Researcher: The target is a cadherin domain of protocadherin-15: RPLTYQAAIPELRTPEELNPIIVTPPIQAIDQDRNIQPPSDRPGILYSILVGTPEDYPRFFHMHPRTAELSLLEPVNRDFHQKFDLVIKAEQDNGHPLPAFAGLHIEILDENNQSPYF

The starting binder is a nanobody: QVQLQESGGGLVQPGGSLRLSCAASGFTVDDAITSWVRQAPGEGREWVSTIFASGGATYYADSVEGRFTIARDNVKNTLYLLMDSLKSDDTAVYYCARMSDPAIFGDYGYWGQGTQVTVSS

Computed backbone of the complex, before any changes:
């Protein structure tokens, strides 16, 4: 099965009210060079949103490059955006990494019908 | 048991073309994130291209974008890499790989045996 991370946020909320966005499971990548010695030479992992639909997703979402924390940048109106499907990229910062890819689905919930799963 | 087997490598002149195949078993190629990765002699592995499961979105390393095309045939359960405008820098063993499917990503858990591509002037 393809790996897809999930988030659900209510519409019309401000970043102050919602951040950080809860992603399930928590976004995490493993180091493809797990056998590098010594451990102090282990490269860091850089996360980013590579692409997504709809194209204006950068208006609404930012991912912290080191922690993968997902942040809302401005309120989403469900009349215009009911969901986002993003591609997350993780790569090592050492110039030879194999990047990893995962999907992230973000559902926008009707303000009067918030998911009971929060 | 996931298995991947590459074929289609060979010797080609610069500017030439090749099509690599990766026959998959133990999973369906439209249910997985699959990639091509290459390794030149004395070098680390270099990511080449990835195709996502549903929807089939494709991504390419800068070094091959515009020259290589990743594709799949869901009937034959086969992943392809169509390589055009080959250069000597493309000489490498080419592997197909599938991402592991637990809660964390970043593990290319399944690899083929590789197929040699040699671009020689």
């Amino acid at each position: 099965r393809p790996l897809t991370y999930q988030a659900a946020i209510p519409e019309l909320r401000t970043p102050e009210e919602l951040n950080p966005i809860i992603v399930t499971p928590p976004i995490q990548a493993i180091d493809q060079d797990r056998n590098i010695q010594p451990p102090s030479d282990r490269p860091g992992i850089l996360y980013s949103i590579l692409v997504g639909t709809p194209e204006d997703y950068p208006r609404f979402f930012h991912m912290h490059p080191r922690t993968a924390e997902l942040s809302l940048l401005e309120p989403v109106n469900r009349d215009f955006h009911q969901k986002f499907d993003l591609v997350i990229k993780a790569e090592q910062d050492n110039g030879h990494p194999l990047p990893a890819f995962a999907g992230l689905h973000i559902e926008i919930l009707d303000e009067n019908n918030q998911s009971p799963y929060f | 048991q996931v298995q991947l087997q590459e074929s289609g490598g060979g010797l080609v002149q610069p500017g030439g073309s090749l099509r690599l195949s990766c026959a998959a078993s133990g999973f369906t190629v439209d249910d997985a994130i699959t990639s091509w990765v290459r390794q030149a002699p004395g070098e680390g592995r270099e990511w080449v291209s990835t195709i996502f499961a549903s929807g089939g979105a494709t991504y390419y390393a800068d070094s091959v974008e515009g020259r290589f095309t990743i594709a799949r045939d869901n009937v034959k359960n086969t992943l392809y890499l169509l390589m055009d405008s080959l250069k000597s820098d493309d000489t490498a063993v080419y592997y197909c790989a599938r991402m592991s499917d637990p809660a964390i990503f970043g593990d290319y858990g399944y690899w083929g045996q590789g197929t040699q591509v040699t671009v020689s002037s």

How does it sit?

Modeller: All structures and outcomes here are computed predictions, so real binding may differ. Numbering is sequential along each chain, not an antibody scheme. The binder's framework residues V37, R45 and W111 surround target L98. Its CDR2 lies across strands carrying target L50, V87 and F101, while CDR3 reaches the loop around target I30.

Researcher: If we make G106E in the binder, do we lose predicted affinity?

Modeller: Yes, it falls. This CDR3 glycine's backbone hydrogen-bonds to target Q32, whereas the glutamate variant cannot be placed reliably. There may be little room for a charged side chain. The start remains the parent, our best design so far.

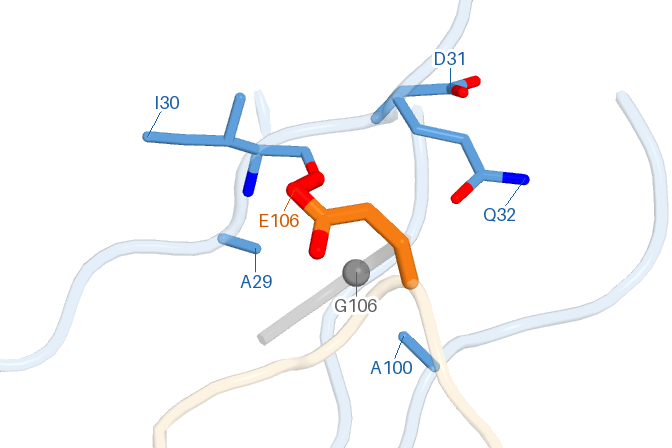
G106E near target I30, D31 and Q32, with the old side chain gray, the new one orange and target residues blue. Here and below, any dashes link polar atoms that lie close in one sampled model; the description keeps to bonds found in a majority of the models.

Researcher: Is modelled binding worse or better with G55F/Y59F?

Modeller: Better, and this becomes the parent. In CDR2, G55 has no stable contact, but F55 rests against target D85, L86 and V87. F59 keeps tyrosine's partners, target L50, V51 and V87. Covering more hydrophobic surface plausibly helps, though this step cannot separate the mutations.

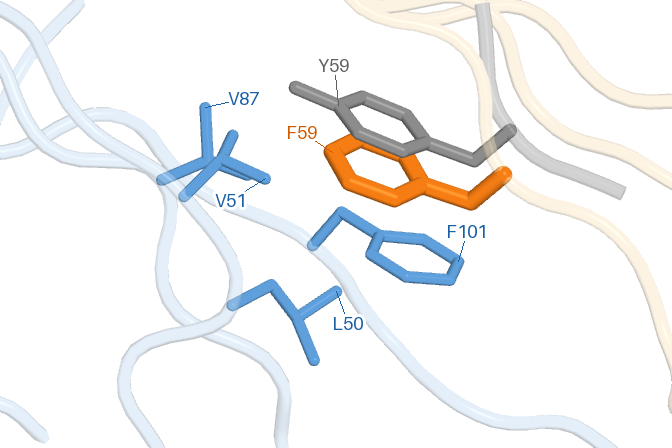
Y59F beside target L50, V51, V87 and F101.

Researcher: Suppose we introduce A103G. What happens to binding?

Modeller: Probably little, so the parent stays. The CDR3 alanine only grazes target Y5 and Q28, and glycine grazes target I30, suggesting the methyl contributes little.

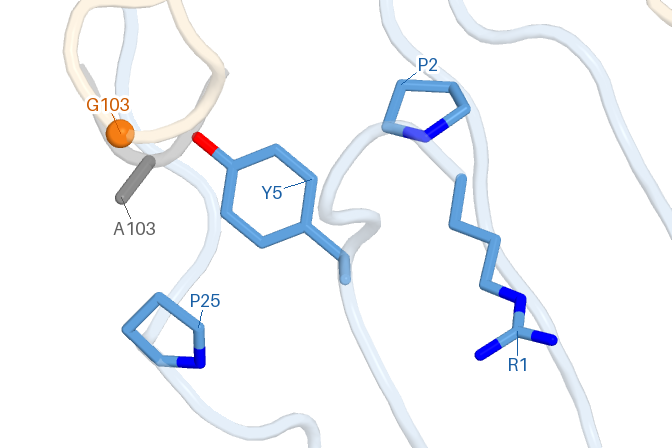
A103G with target R1, P2, Y5 and P25.

Researcher: Could Y108M boost predicted affinity?

Modeller: No, it likely reduces it sharply. In CDR3, Y108 lies against target L98 and hydrogen-bonds to the backbone of target P99. With methionine, no dependable arrangement emerges, perhaps because both the ring and its hydrogen-bond donor are gone.

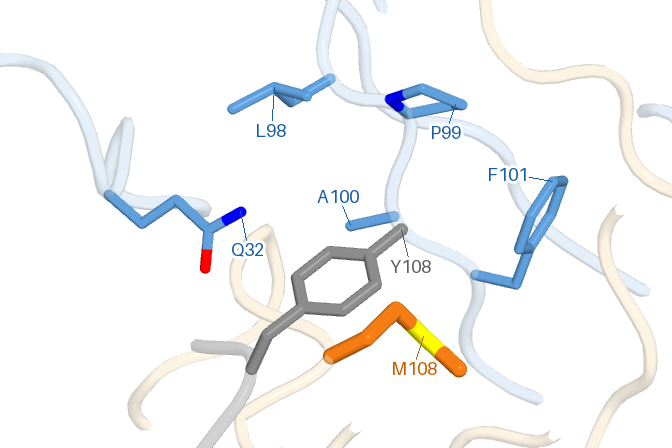
Y108M near target L98, P99 and F101.

Researcher: Does F52H/F105M cost us affinity in the predictions?

Modeller: Yes, it drops. Binder F52 contacts target V87, A102 and G103, while binder F105 meets target A29, A90 and A100 and pairs backbones with I30. The variant's placement is uncertain, and losing either phenyl ring could be responsible.

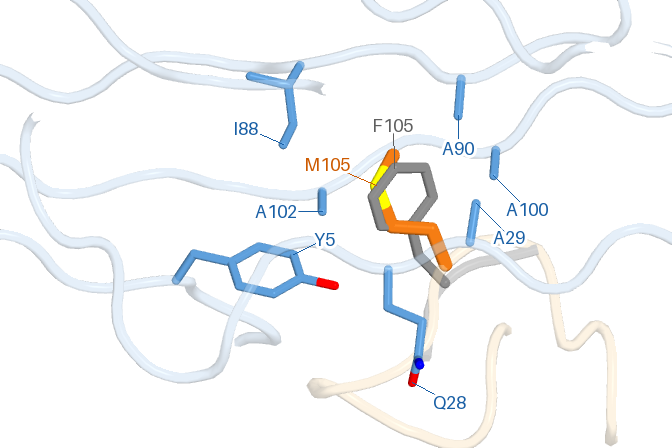
F105M among target A29, A90 and A100.

Researcher: Is computed binding weaker or stronger with M99Q?

Modeller: Stronger, and the mutation is carried forward. The CDR3 methionine touches target A100. Glutamine keeps that contact, reaches target F101 and hydrogen-bonds to its backbone. The amide probably helps by satisfying an exposed polar group on that strand.

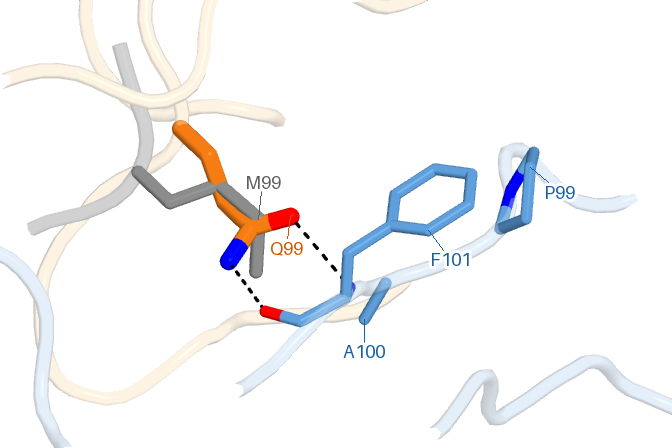
M99Q beside target P99, A100 and F101.

Researcher: What would happen with Y108W?

Modeller: Binding would probably change little, and the parent keeps tyrosine. Tryptophan preserves the contact with target L98 and the bond to the P99 backbone, so either aromatic donor seems to serve. It also reaches target F101, but binder Q99 stops packing there.

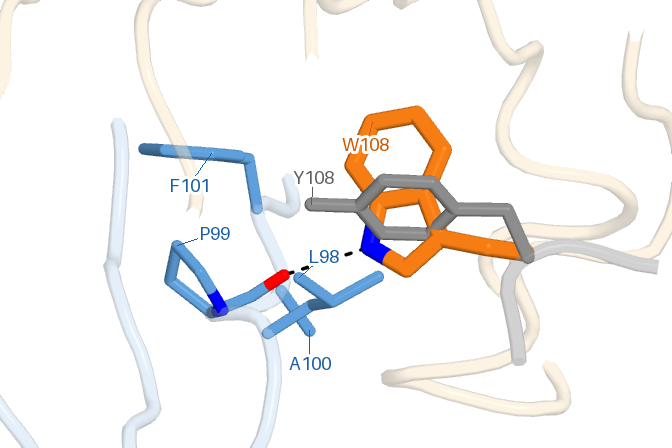
Y108W with target L98, P99 and F101.

Researcher: Could D101T/P102A strengthen modelled binding?

Modeller: No, it likely stays level, and neither is kept. Binder D101 touches target P2 and L3, bonding to the latter's backbone, while threonine touches target R1 and P2. Alanine gives up proline's contact with target I30. These CDR3 contacts appear dispensable.

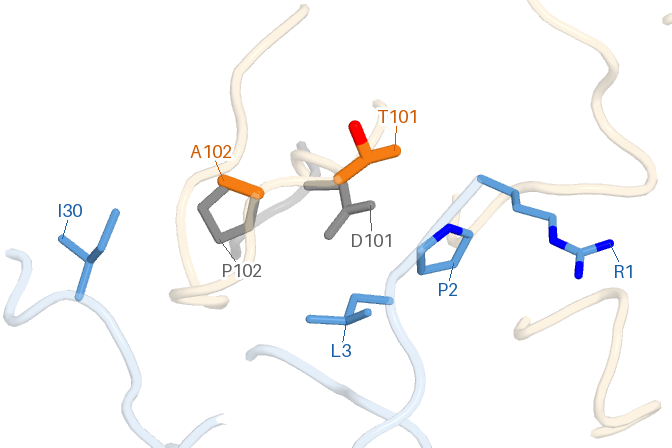
D101T/P102A near target R1, P2, L3 and I30.

Researcher: If we make F105Y, do we lose predicted affinity?

Modeller: No, we gain it, giving a new parent. Tyrosine retains target A29, Q92 and the backbone pairing with I30, but drops target I45, A90 and E91. Its hydroxyl shows no new hydrogen bond, so the contacts leave the gain unexplained.

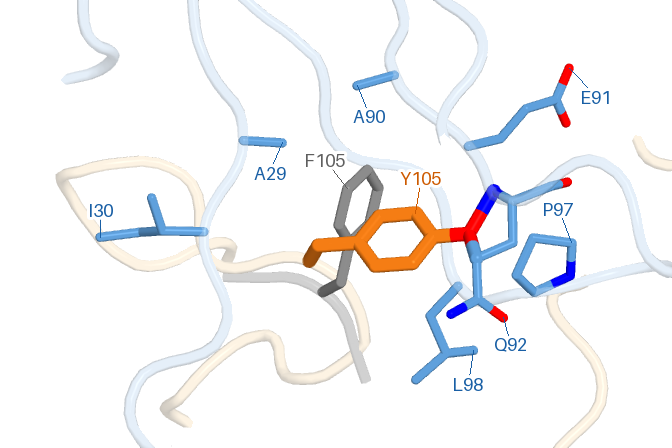
F105Y among target A29, I30, A90 and Q92.

Researcher: Is expected binding worse or better with F59Y/A103G?

Modeller: Far worse. Binder F59 covers target L50, V51, V87 and F101, but tyrosine keeps only L50, and binder F55 loses target L86. Binder position 103 stays marginal. Since A103G alone is neutral in an earlier parent, suspicion falls on placing a hydroxyl against this hydrophobic patch.

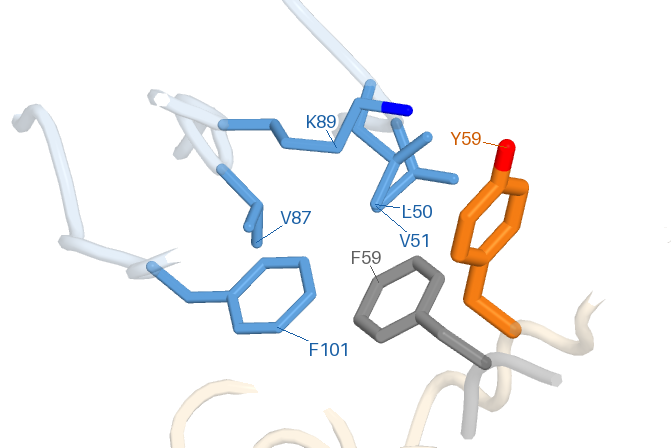
F59Y beside target L50, V51, V87 and F101.

Researcher: Suppose the binder carries Q99V. How does it fare?

Modeller: Binding probably weakens greatly, and no trustworthy complex is predicted. Valine is short, branched and nonpolar, so it cannot reproduce glutamine's hydrogen bond to the target F101 backbone and may not reach target A100.

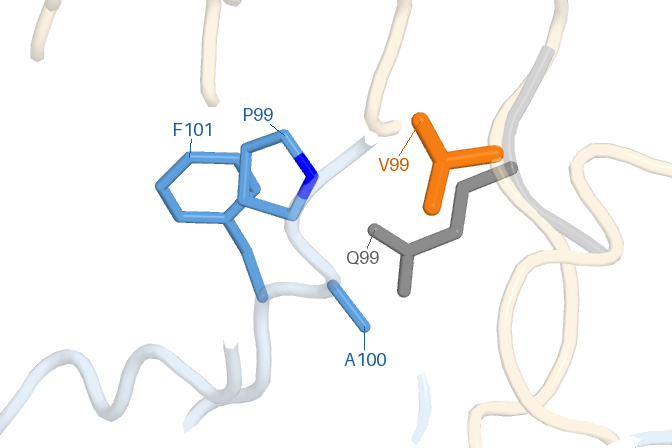
Q99V laid onto the parent's pose, near target P99, A100 and F101.

Researcher: Could F52Y raise computed affinity?

Modeller: No, it likely lowers it. This CDR2 ring keeps target V87 and A102, trades target P2 for F101, and hydrogen-bonds to the target G103 backbone instead of packing there. That bond may not repay the cost of stripping water from the hydroxyl.

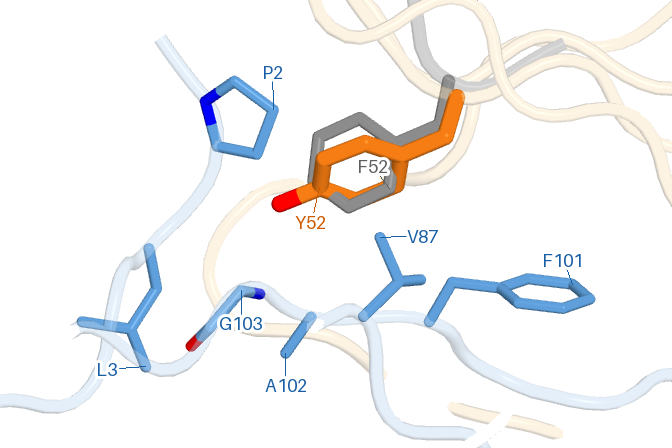
F52Y among target P2, V87, F101, A102 and G103.

Researcher: With F55A, do we give up predicted affinity?

Modeller: Yes, a great deal. Binder F55 spans target V51, D85, L86 and V87, while alanine holds none of them steadily. Binder F52 also loses target P2, and binder Y105 loses target A29. This single mutation suggests the ring is an anchor.

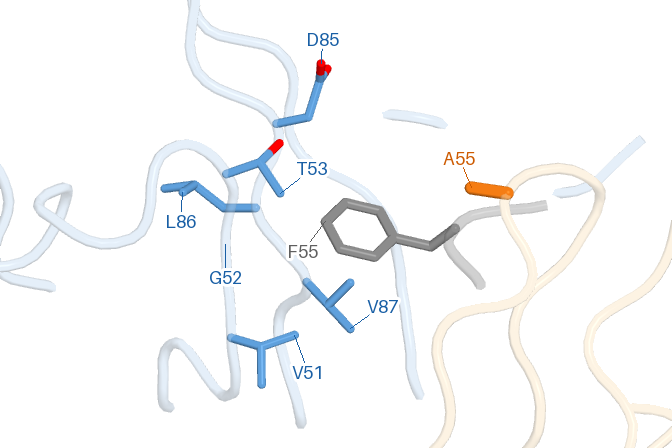
F55A facing target V51, D85, L86 and V87.

Researcher: And is modelled binding better or worse with F55L?

Modeller: Worse than the parent. Leucine merely brushes target D85, L86 and V87, where phenylalanine sits snugly. Hydrophobicity alone seems insufficient without the ring's reach and flat face.

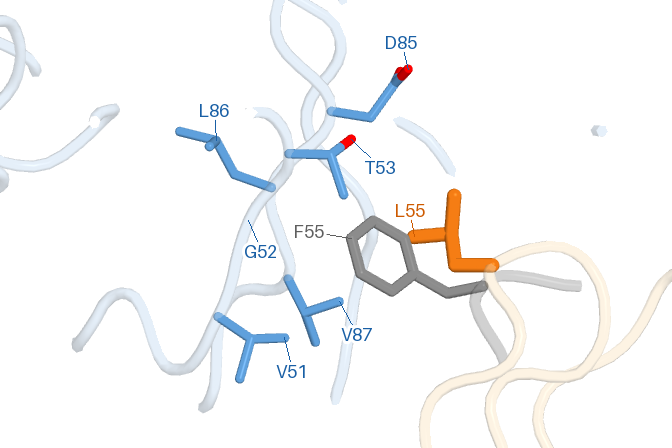
F55L facing target V51, D85, L86 and V87.

Researcher: What if V29I/Y105L were introduced?

Modeller: Binding would probably weaken substantially. In CDR1, neither valine nor isoleucine has a lasting target contact. Leucine keeps tyrosine's partners and adds target I45, A90, E91 and A100, while binder F52 loses target P2. The contacts do not explain so large a drop, and neither mutation can take the blame alone.

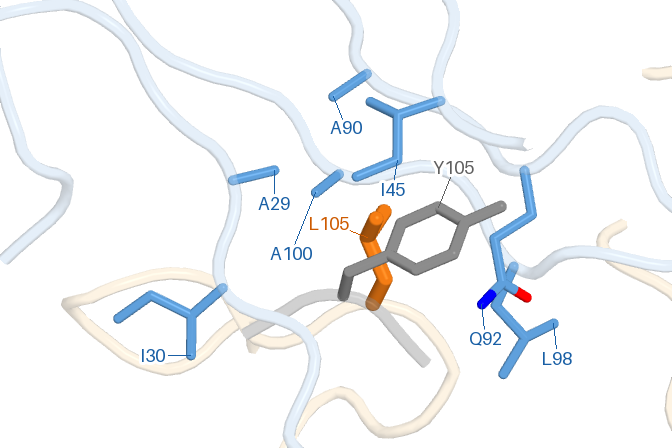
Y105L among target A29, I30, I45, A90 and Q92.

Researcher: Could D101F improve predicted binding?

Modeller: No, it likely reduces it. Aspartate skims target R1 and L3, whereas phenylalanine spreads over target P2, L3, T4, Y5 and P25. Binder I33 and F52 both lose target P2, so the new ring may disrupt existing packing.

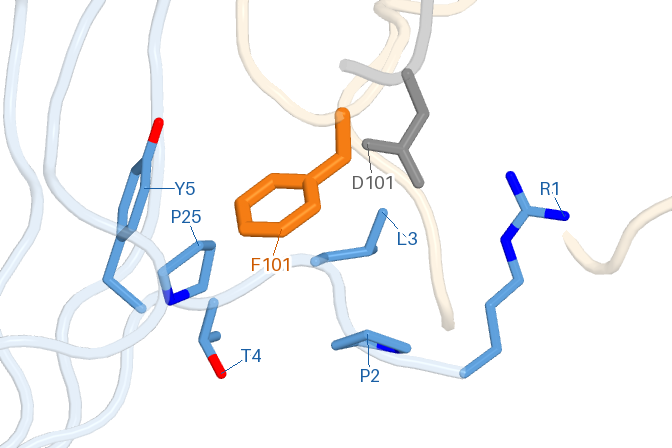
D101F near target P2, L3, T4, Y5 and P25.

Researcher: If we make D101N/Y105L, does expected affinity fall?

Modeller: No, it holds, and the parent stays. Asparagine loses aspartate's faint contacts. Leucine keeps target A29 and the I30 backbone pairing, exchanging Q92 for I45, A90 and E91. Leucine is thus tolerable in this combination, hinting that the V29I/Y105L loss involves V29I or that particular pairing.

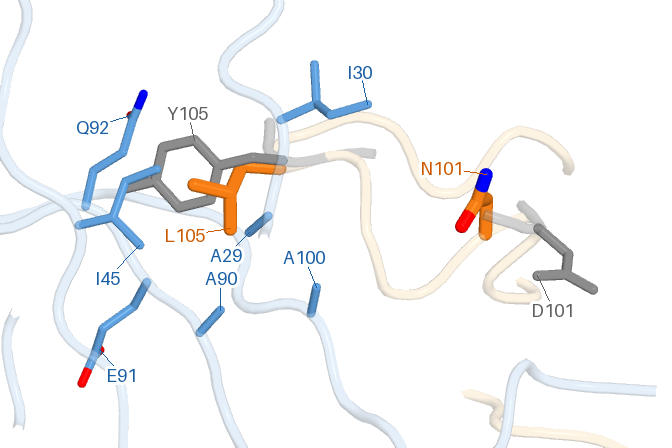
D101N/Y105L with target A29, I30, I45, A90 and E91.

Researcher: Is computed binding worse or better with F59L?

Modeller: Neither, so phenylalanine stays. Leucine keeps target L50, V51 and F101 but loses V87. A smaller nonpolar side chain apparently suffices here.

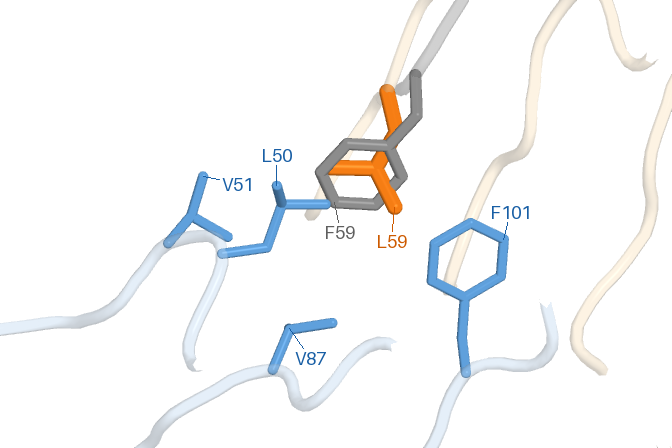
F59L beside target L50, V51, V87 and F101.

Researcher: Which design ranks best overall?

Modeller: The one carrying G55F/Y59F/M99Q/F105Y: QVQLQESGGGLVQPGGSLRLSCAASGFTVDDAITSWVRQAPGEGREWVSTIFASFGATFYADSVEGRFTIARDNVKNTLYLLMDSLKSDDTAVYYCARQSDPAIYGDYGYWGQGTQVTVSS

It is predicted to bind far better than the start, with moderate confidence in its interface.

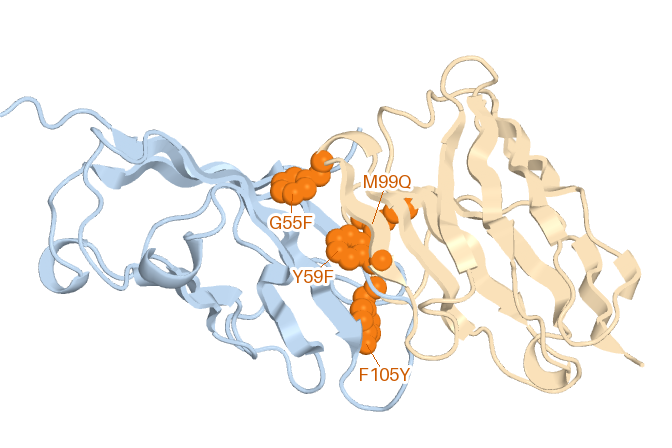
The whole final complex, with the target pale blue, the binder pale orange and the G55F/Y59F/M99Q/F105Y side chains as orange spheres.

Researcher: What does this target want from a binder?

Modeller: The predictions favor a nonpolar CDR2 over the strands around target V51 and V87, with phenylalanine at binder positions 52 and 55 and phenylalanine or leucine at 59. In CDR3 they favor hydrogen bonds to the target's backbone: glutamine at 99 for target F101, tyrosine or tryptophan at 108 for target P99, and main-chain pairing with target I30 from 105, where tyrosine outranks phenylalanine. The framework encloses target L98, though no step tests those residues.

They disfavor hydroxyls at binder 52 and probably 59, smaller side chains at 55, valine at 99, phenylalanine at 101, glutamate at 106 and methionine at 108. Extra contacts alone do not reliably improve predicted binding.